# Mutating a minibinder against D,D-heptose 1,7-bisphosphate phosphatase

The target was bacterial D,D-heptose 1,7-bisphosphate phosphatase.

Target sequence: MRRAVFLDRDGVLNSNIWNPATGAYESPLRPEQFELLPKVISALHLLQDDGYLLFLVSNQPNYAKGKATMRTLDAIHRRLETAMLEACISFAAYYYCLHHPLVTGDCFCRKPSPYFLLKARDLFALDLRQSWMIGDRQTDIECGLAAGARTIGIGALFPPAAEADHIAADLWQAAQIIVRDLNS

Starting binder sequence: MIPPSQLKELFEEEKEEAKKDKEEGIGLLRMHLRMFSKKEVAQMGDEEKKKEYLEVIEEEEKVLKELE

Predicted complex (target, then binder):
Amino acid sequence: MRRAVFLDRDGVLNSNIWNPATGAYESPLRPEQFELLPKVISALHLLQDDGYLLFLVSNQPNYAKGKATMRTLDAIHRRLETAMLEACISFAAYYYCLHHPLVTGDCFCRKPSPYFLLKARDLFALDLRQSWMIGDRQTDIECGLAAGARTIGIGALFPPAAEADHIAADLWQAAQIIVRDLNS
Amino acid sequence: MIPPSQLKELFEEEKEEAKKDKEEGIGLLRMHLRMFSKKEVAQMGDEEKKKEYLEVIEEEEKVLKELE
Repeated sequence: MRRAVFLDRDGVLNSNIWNPATGAYESPLRPEQFELLPKVISALHLLQDDGYLLFLVSNQPNYAKGKATMRTLDAIHRRLETAMLEACISFAAYYYCLHHPLVTGDCFCRKPSPYFLLKARDLFALDLRQSWMIGDRQTDIECGLAAGARTIGIGALFPPAAEADHIAADLWQAAQIIVRDLNS
Repeated sequence: MIPPSQLKELFEEEKEEAKKDKEEGIGLLRMHLRMFSKKEVAQMGDEEKKKEYLEVIEEEEKVLKELE
């Protein structure tokens, strides 16, 4: 059975964007706002070189909320995909949830639902107990735990640290934790 | 994976969106083809299921090319 790393997008691969109107860090609303965080490429290489399959699992509700068009979400994804291709990073799949509970109602795939992790498990014959979920929000940790994956929280926005297996400052530290783990 | 018939219904809805706004329809098709990709279907062990999914996906790729 294979091992995987499931990755949130915003706050893990790319910067969140401060929105003063809402008082929150949010997904990019325009392709020009999409920028990889420092050391992301190095972190992904470390994971890929250690034999992990890479998966993106991202909640992107701005389409449902009317704050972004689908052409904008597509353009942002294409910037990500171009950066990955240029760096020789191969994602096994990109999973997006486009729903929002206050607009489109409950759905089967929005984190903390483990739907995409379980889908990947079945399709790629993964051992989720030897796989990792990395995110910068509590819903990412809940998603990984519900799937039986191990979990790493990114950044200072995580309360409380007791829910995640590890806390890391960034994806580079998370990748080091993963490849140095006694079970890896 | 959602059943192939439900995937086909999803893609039909996106074709209707493309009639209203071509660039949005293209965006929807591209996003969903990333989420229900040939790369994933290639992992399936059930050859009949694999063929069924590929037929749906390949048809939608043709639609996308015609719109682009």

All structures and binding changes described here were computed, and none was checked by experiment.

## Candidate 1: M35→I

M35, in binder helix 2, lay against target Y96 and made a backbone hydrogen bond to target K119. With isoleucine there, predicted affinity was higher, and this candidate became the current lead. I35 kept those contacts and also reached target L98 and F116, although binder E24 and E40 lost some of theirs. The branched side chain probably fitted this hydrophobic patch better.

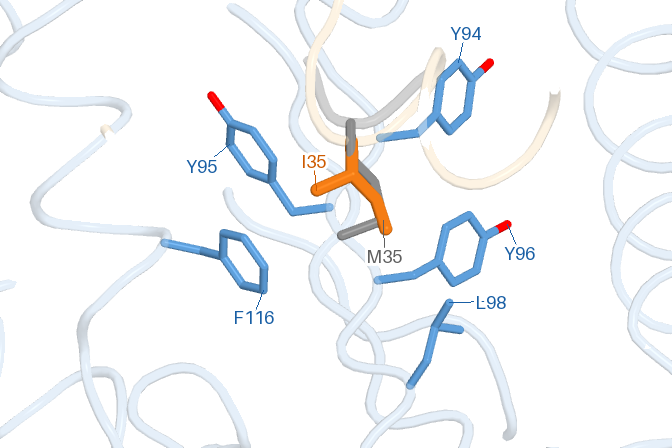
M35→I near target Y96, L98 and F116, with the old side chain in gray, the new one in orange and target residues in blue. Only one of the repeated predictions is pictured each time, with dashes for its possible hydrogen bonds; the text counts only contacts that most of the models share.

## Candidate 2: Q43→N

In binder helix 3, Q43 rested on target L123 and F124. Asparagine scored below the current lead and was dropped. N43 touched only F124, suggesting that the shorter amide lacked reach.

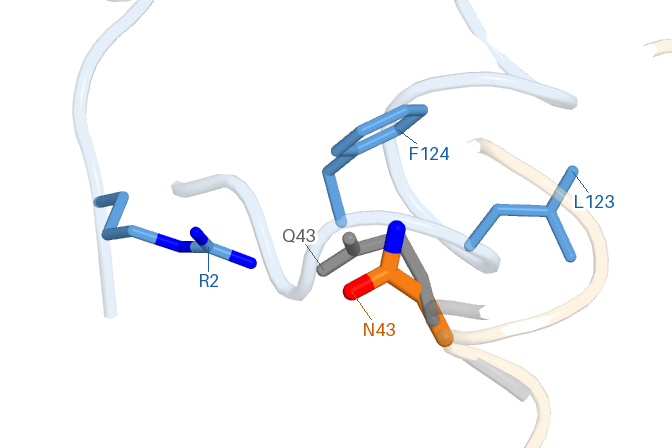
Q43→N beside target R2, L123 and F124.

## Candidate 3: I35→Q

Glutamine replaced binder I35, which covered target Y96, L98 and F116. Computed binding went down, so isoleucine stayed. Q35 still touched Y96 and hydrogen-bonded to its backbone, but let go of L98 and F116. The polar bond apparently did not repay the lost hydrophobic contact.

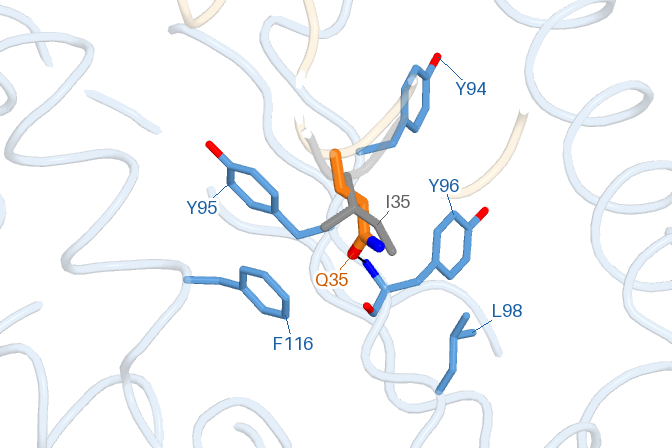
I35→Q with target Y96, L98 and F116.

## Candidate 4: I35→W

The same isoleucine on target Y96, L98 and F116 was changed to tryptophan. This was a far poorer predicted binder and was discarded. W35 touched F116 and hydrogen-bonded to the Y96 backbone, but lost the packing against Y96 and L98 and the bond to target K119. The indole was probably too bulky to settle where isoleucine had.

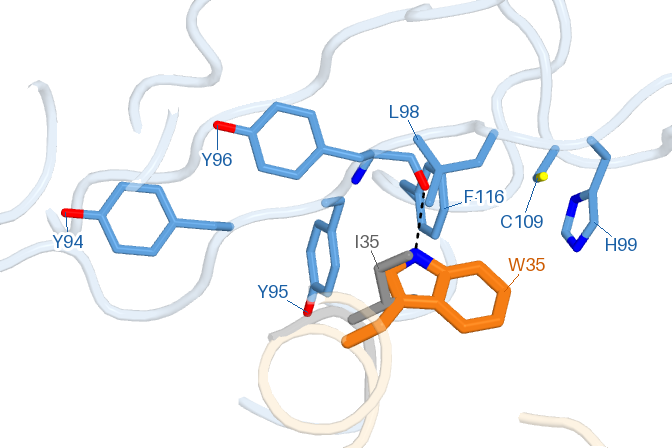
I35→W among target Y96, L98, H99, C109 and F116.

## Candidate 5: E24→D

E24, in binder helix 2, touched target T69 and M70 and hydrogen-bonded to the backbone of target M70 and R71. Aspartate left predicted affinity essentially unchanged, and E24 was retained. D24 preserved the backbone bonds, gave up T69 and formed a salt bridge with R71. Either acid seemed able to serve here.

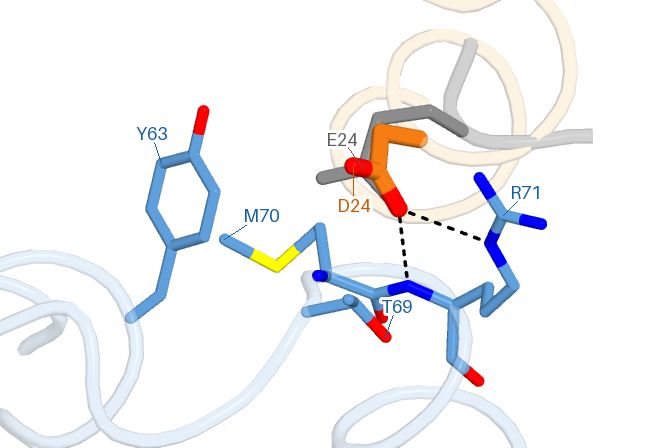
E24→D next to target T69, M70 and R71.

## Candidate 6: M31→G

Glycine removed the side chain of M31, which extended from binder helix 2 to target M70, D74 and Y96. Computed binding went down sharply, and the mutation was rejected. The binder could no longer be placed reliably on the target. Lost hydrophobic packing was a likely cause, and glycine may also have loosened the helix.

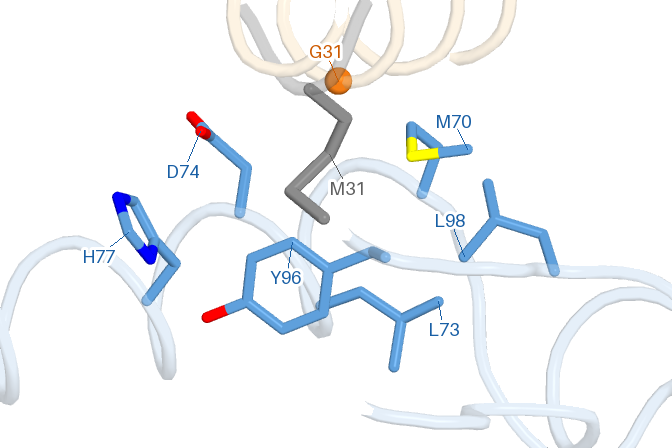
M31→G facing target M70, L73, D74, Y96 and L98.

## Candidate 7: I2→M, R34→N and Q43→M

Binder I2, in a loop, only grazed target F108 and Y115, while binder Q43 lay on target L123 and F124. R34, in binder helix 2, formed a salt bridge with target D74 and a hydrogen bond with target H77, close to the like charge of target R78. The combination scored far below the current lead and was set aside. No dependable model of the complex emerged, and the loss could not be assigned to any one mutation.

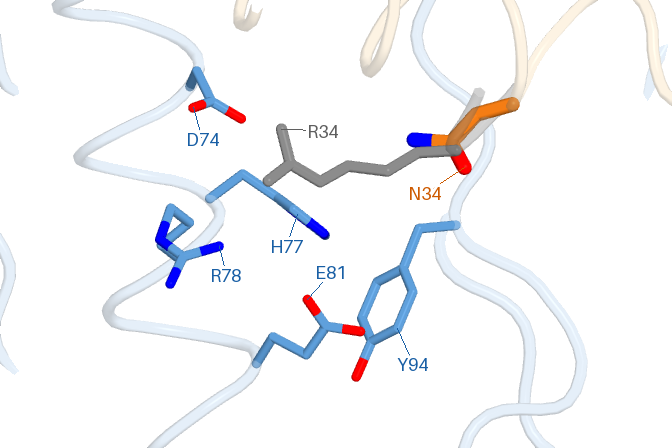
R34→N near target D74, H77 and R78.

## Candidate 8: E23→R

E23, in binder helix 2, leaned against target R71. Reversing its charge with arginine was expected to hurt binding, so glutamate stayed. R23 still touched R71, but now brought positive charges together, and repulsion was the likely penalty.

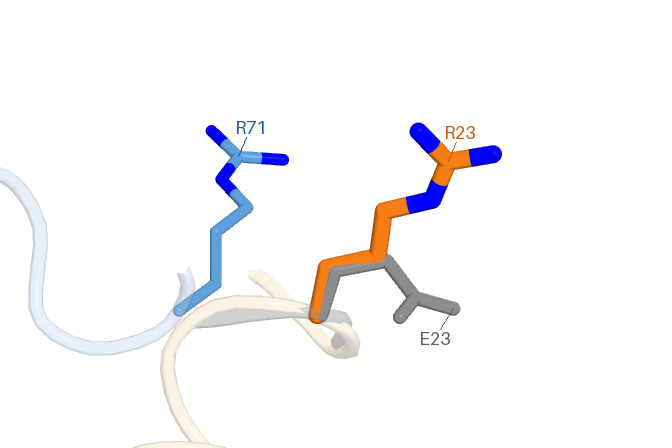
E23→R beside target R71.

## Candidate 9: M31→E

Glutamate took the place of binder M31 against target M70, D74 and Y96. Predicted affinity was much lower, and methionine was kept. The binder's position became uncertain, so new contacts could not be read. A carboxylate was plausibly costly to bury among hydrophobic side chains and next to acidic D74.

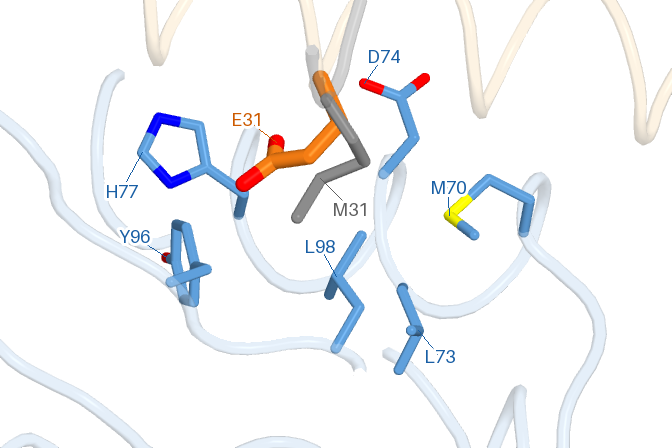
M31→E laid onto the current lead's pose, with target M70, D74 and Y96.

## Candidate 10: R34→Y

Tyrosine replaced binder R34, which bonded to target D74 and H77 but sat near positively charged target R78. Computed binding went up, making this the current lead. Y34 hydrogen-bonded to D74 and lay against H77. Elsewhere, binder R30 came into contact with R78, and binder I35 left target F116. The neutral ring probably relieved repulsion while still engaging D74 and H77.

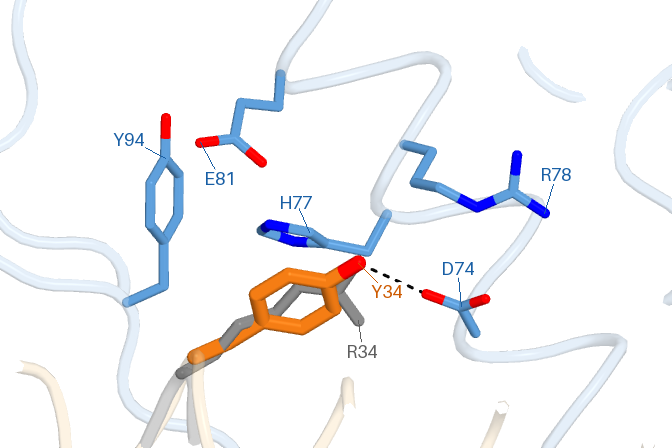
R34→Y with target D74, H77 and R78.

## Candidate 11: E14→F, R30→K and Y34→K

E14, in binder helix 1, had no lasting contact with the target. In binder helix 2, R30 formed a salt bridge with target D74 and touched target R78, while Y34 engaged target D74 and H77. Together the mutations gave a much poorer predicted binder, and none was carried forward. The modelled complex was too uncertain to interpret. Trading the ring at binder position 34 for a positive charge may have contributed, but that change was not tested alone.

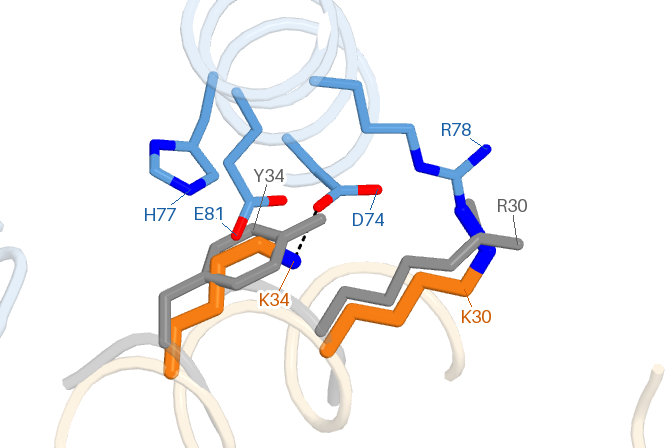
Y34→K and R30→K near target D74, H77, R78 and E81.

## Candidate 12: D21→I

From a binder loop, D21 formed a salt bridge with target R71. Isoleucine was expected to hurt binding severely and was not adopted. No trustworthy placement of the binder was found. The mutation removed a charge partner for R71 and may also have disturbed the loop, since aspartate suits turns better than isoleucine does.

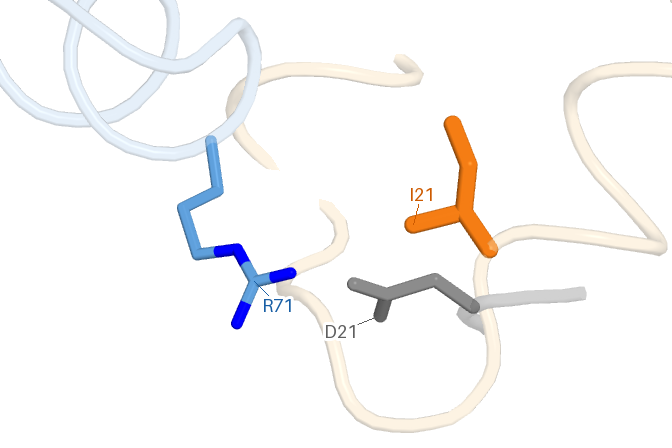
D21→I laid onto the current lead's pose, beside target R71.

## Candidate 13: G27→Y

G27, in binder helix 2, made only glancing contact with target M70, R71 and D74. The tyrosine candidate scored far below the current lead, so glycine remained. Its binding geometry was unresolved, but the gap between the binder and target helices was probably too narrow for an aromatic ring.

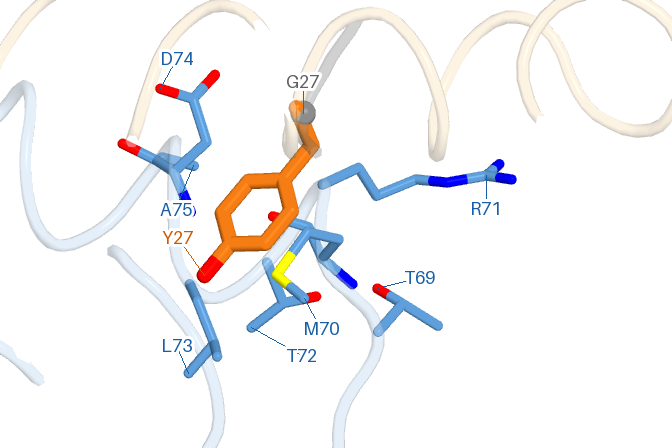
G27→Y laid onto the current lead's pose, with target M70, R71 and D74.

## Candidate 14: M31→F

Phenylalanine replaced binder M31, which by now nestled among target M70, L73, D74, Y96 and L98. Predicted affinity was lower, and the current lead stood. F31 touched the same residues, while binder Y34 gained packing against D74 and binder I35 lost L98. The contacts did not clearly explain the decline, though the rigid ring may have fitted less well than flexible methionine.

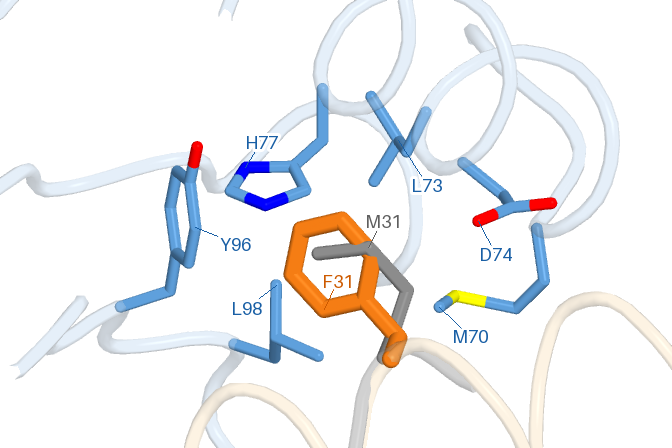
M31→F among target M70, L73, D74, Y96 and L98.

## Candidate 15: G27→A, L28→M and Q43→E

In binder helix 2, G27 skimmed target M70, R71 and D74, and L28 touched M70. Binder Q43 hydrogen-bonded to target R2 and rested on target F124. This candidate scored above the current lead and replaced it, with all three mutations carried forward.

A27 now packed against M70, R71 and D74, and M28 reached target Y63 as well as M70. E43 kept F124 and formed a salt bridge with R2. Binder K39 gained a hydrogen bond to target S90, while binder R30 stopped packing against target R78. Closer packing and the new charge pair could each have helped, but their effects were not separated.

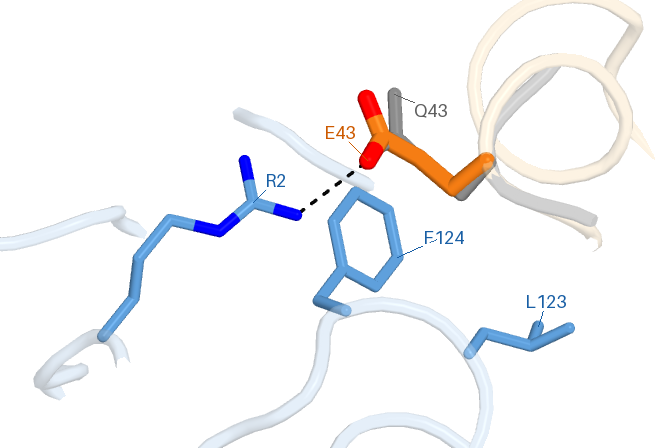
Q43→E beside target R2, L123 and F124.

## Candidate 16: E40→D

E40, in binder helix 3, hydrogen-bonded to target Y95, formed a salt bridge with target K119 and lay against target L123 and F124. With aspartate, computed binding went down steeply, so glutamate was retained. D40 kept the polar bonds and L123 but packed against Y95 in place of F124. Binder K39 lost its bond to target S90, and the binder I35 backbone regained one to K119. The shorter acid may have shifted the helix, although such modest contact changes did not account for so large a loss.

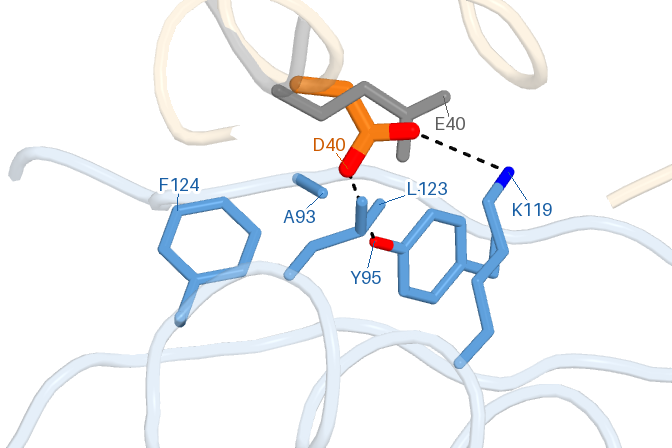
E40→D with target Y95, K119, L123 and F124.

## Candidate 17: F11→L, L29→I and M44→V

Binder F11 in helix 1 and L29 in helix 2 had no persistent target contacts, and M44, in a binder loop, merely brushed target L123. Predicted affinity stayed about level, and the mutations were not kept. The new side chains were just as peripheral, which probably explained the indifference. Elsewhere, gains in packing by binder E40 and E43 came with losses by binder E23, I35 and K39.

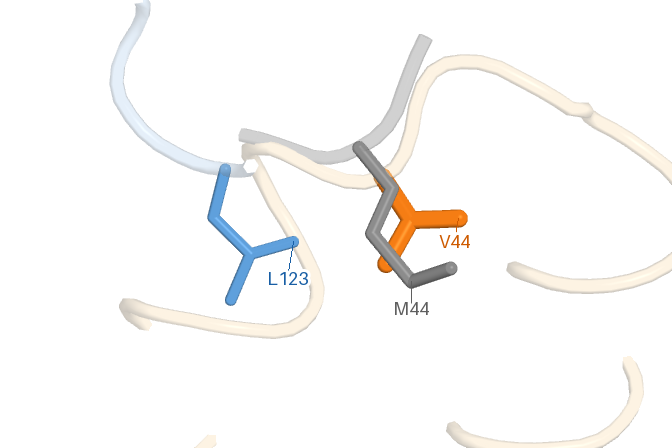
M44→V near target L123.

## The resulting design

Candidate 15 was the best overall and a far better predicted binder than the starting design, with a confidently modelled interface. It carried G27→A, L28→M, R34→Y, M35→I and Q43→E.

Final binder sequence: MIPPSQLKELFEEEKEEAKKDKEEGIAMLRMHLYIFSKKEVAEMGDEEKKKEYLEVIEEEEKVLKELE

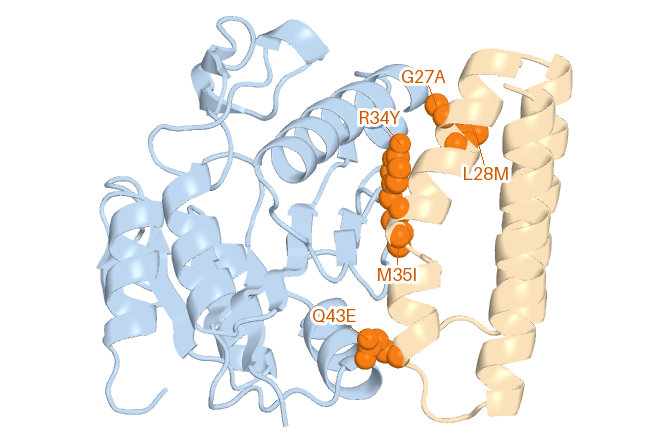
The whole final complex, with the target in pale blue, the binder in pale orange and side chains that differ from the start as orange spheres.

## What the predictions favored against this target

The predictions favored a closely fitted hydrophobic face on binder helix 2. Flexible M31 sat among target M70, L73, Y96 and L98, with branched I35 beside it and neutral, aromatic Y34 engaging target D74 and H77. Small A27 and longer M28 extended this face, though they were favored only as a group with E43.

Acidic binder residues flanked that core. D21, E23 and E24 gathered around target R71, with either acid acceptable at position 24. On binder helix 3, E43 paired with target R2, and position 40, facing target Y95 and K119, strongly preferred glutamate to aspartate.

The binder changes to avoid, according to the predictions, were large rings at 27, 31 or 35, glycine or an acid at 31, a polar amide at 35, a positive charge at 23, a hydrophobic replacement for D21, and shorter side chains at 40 or 43.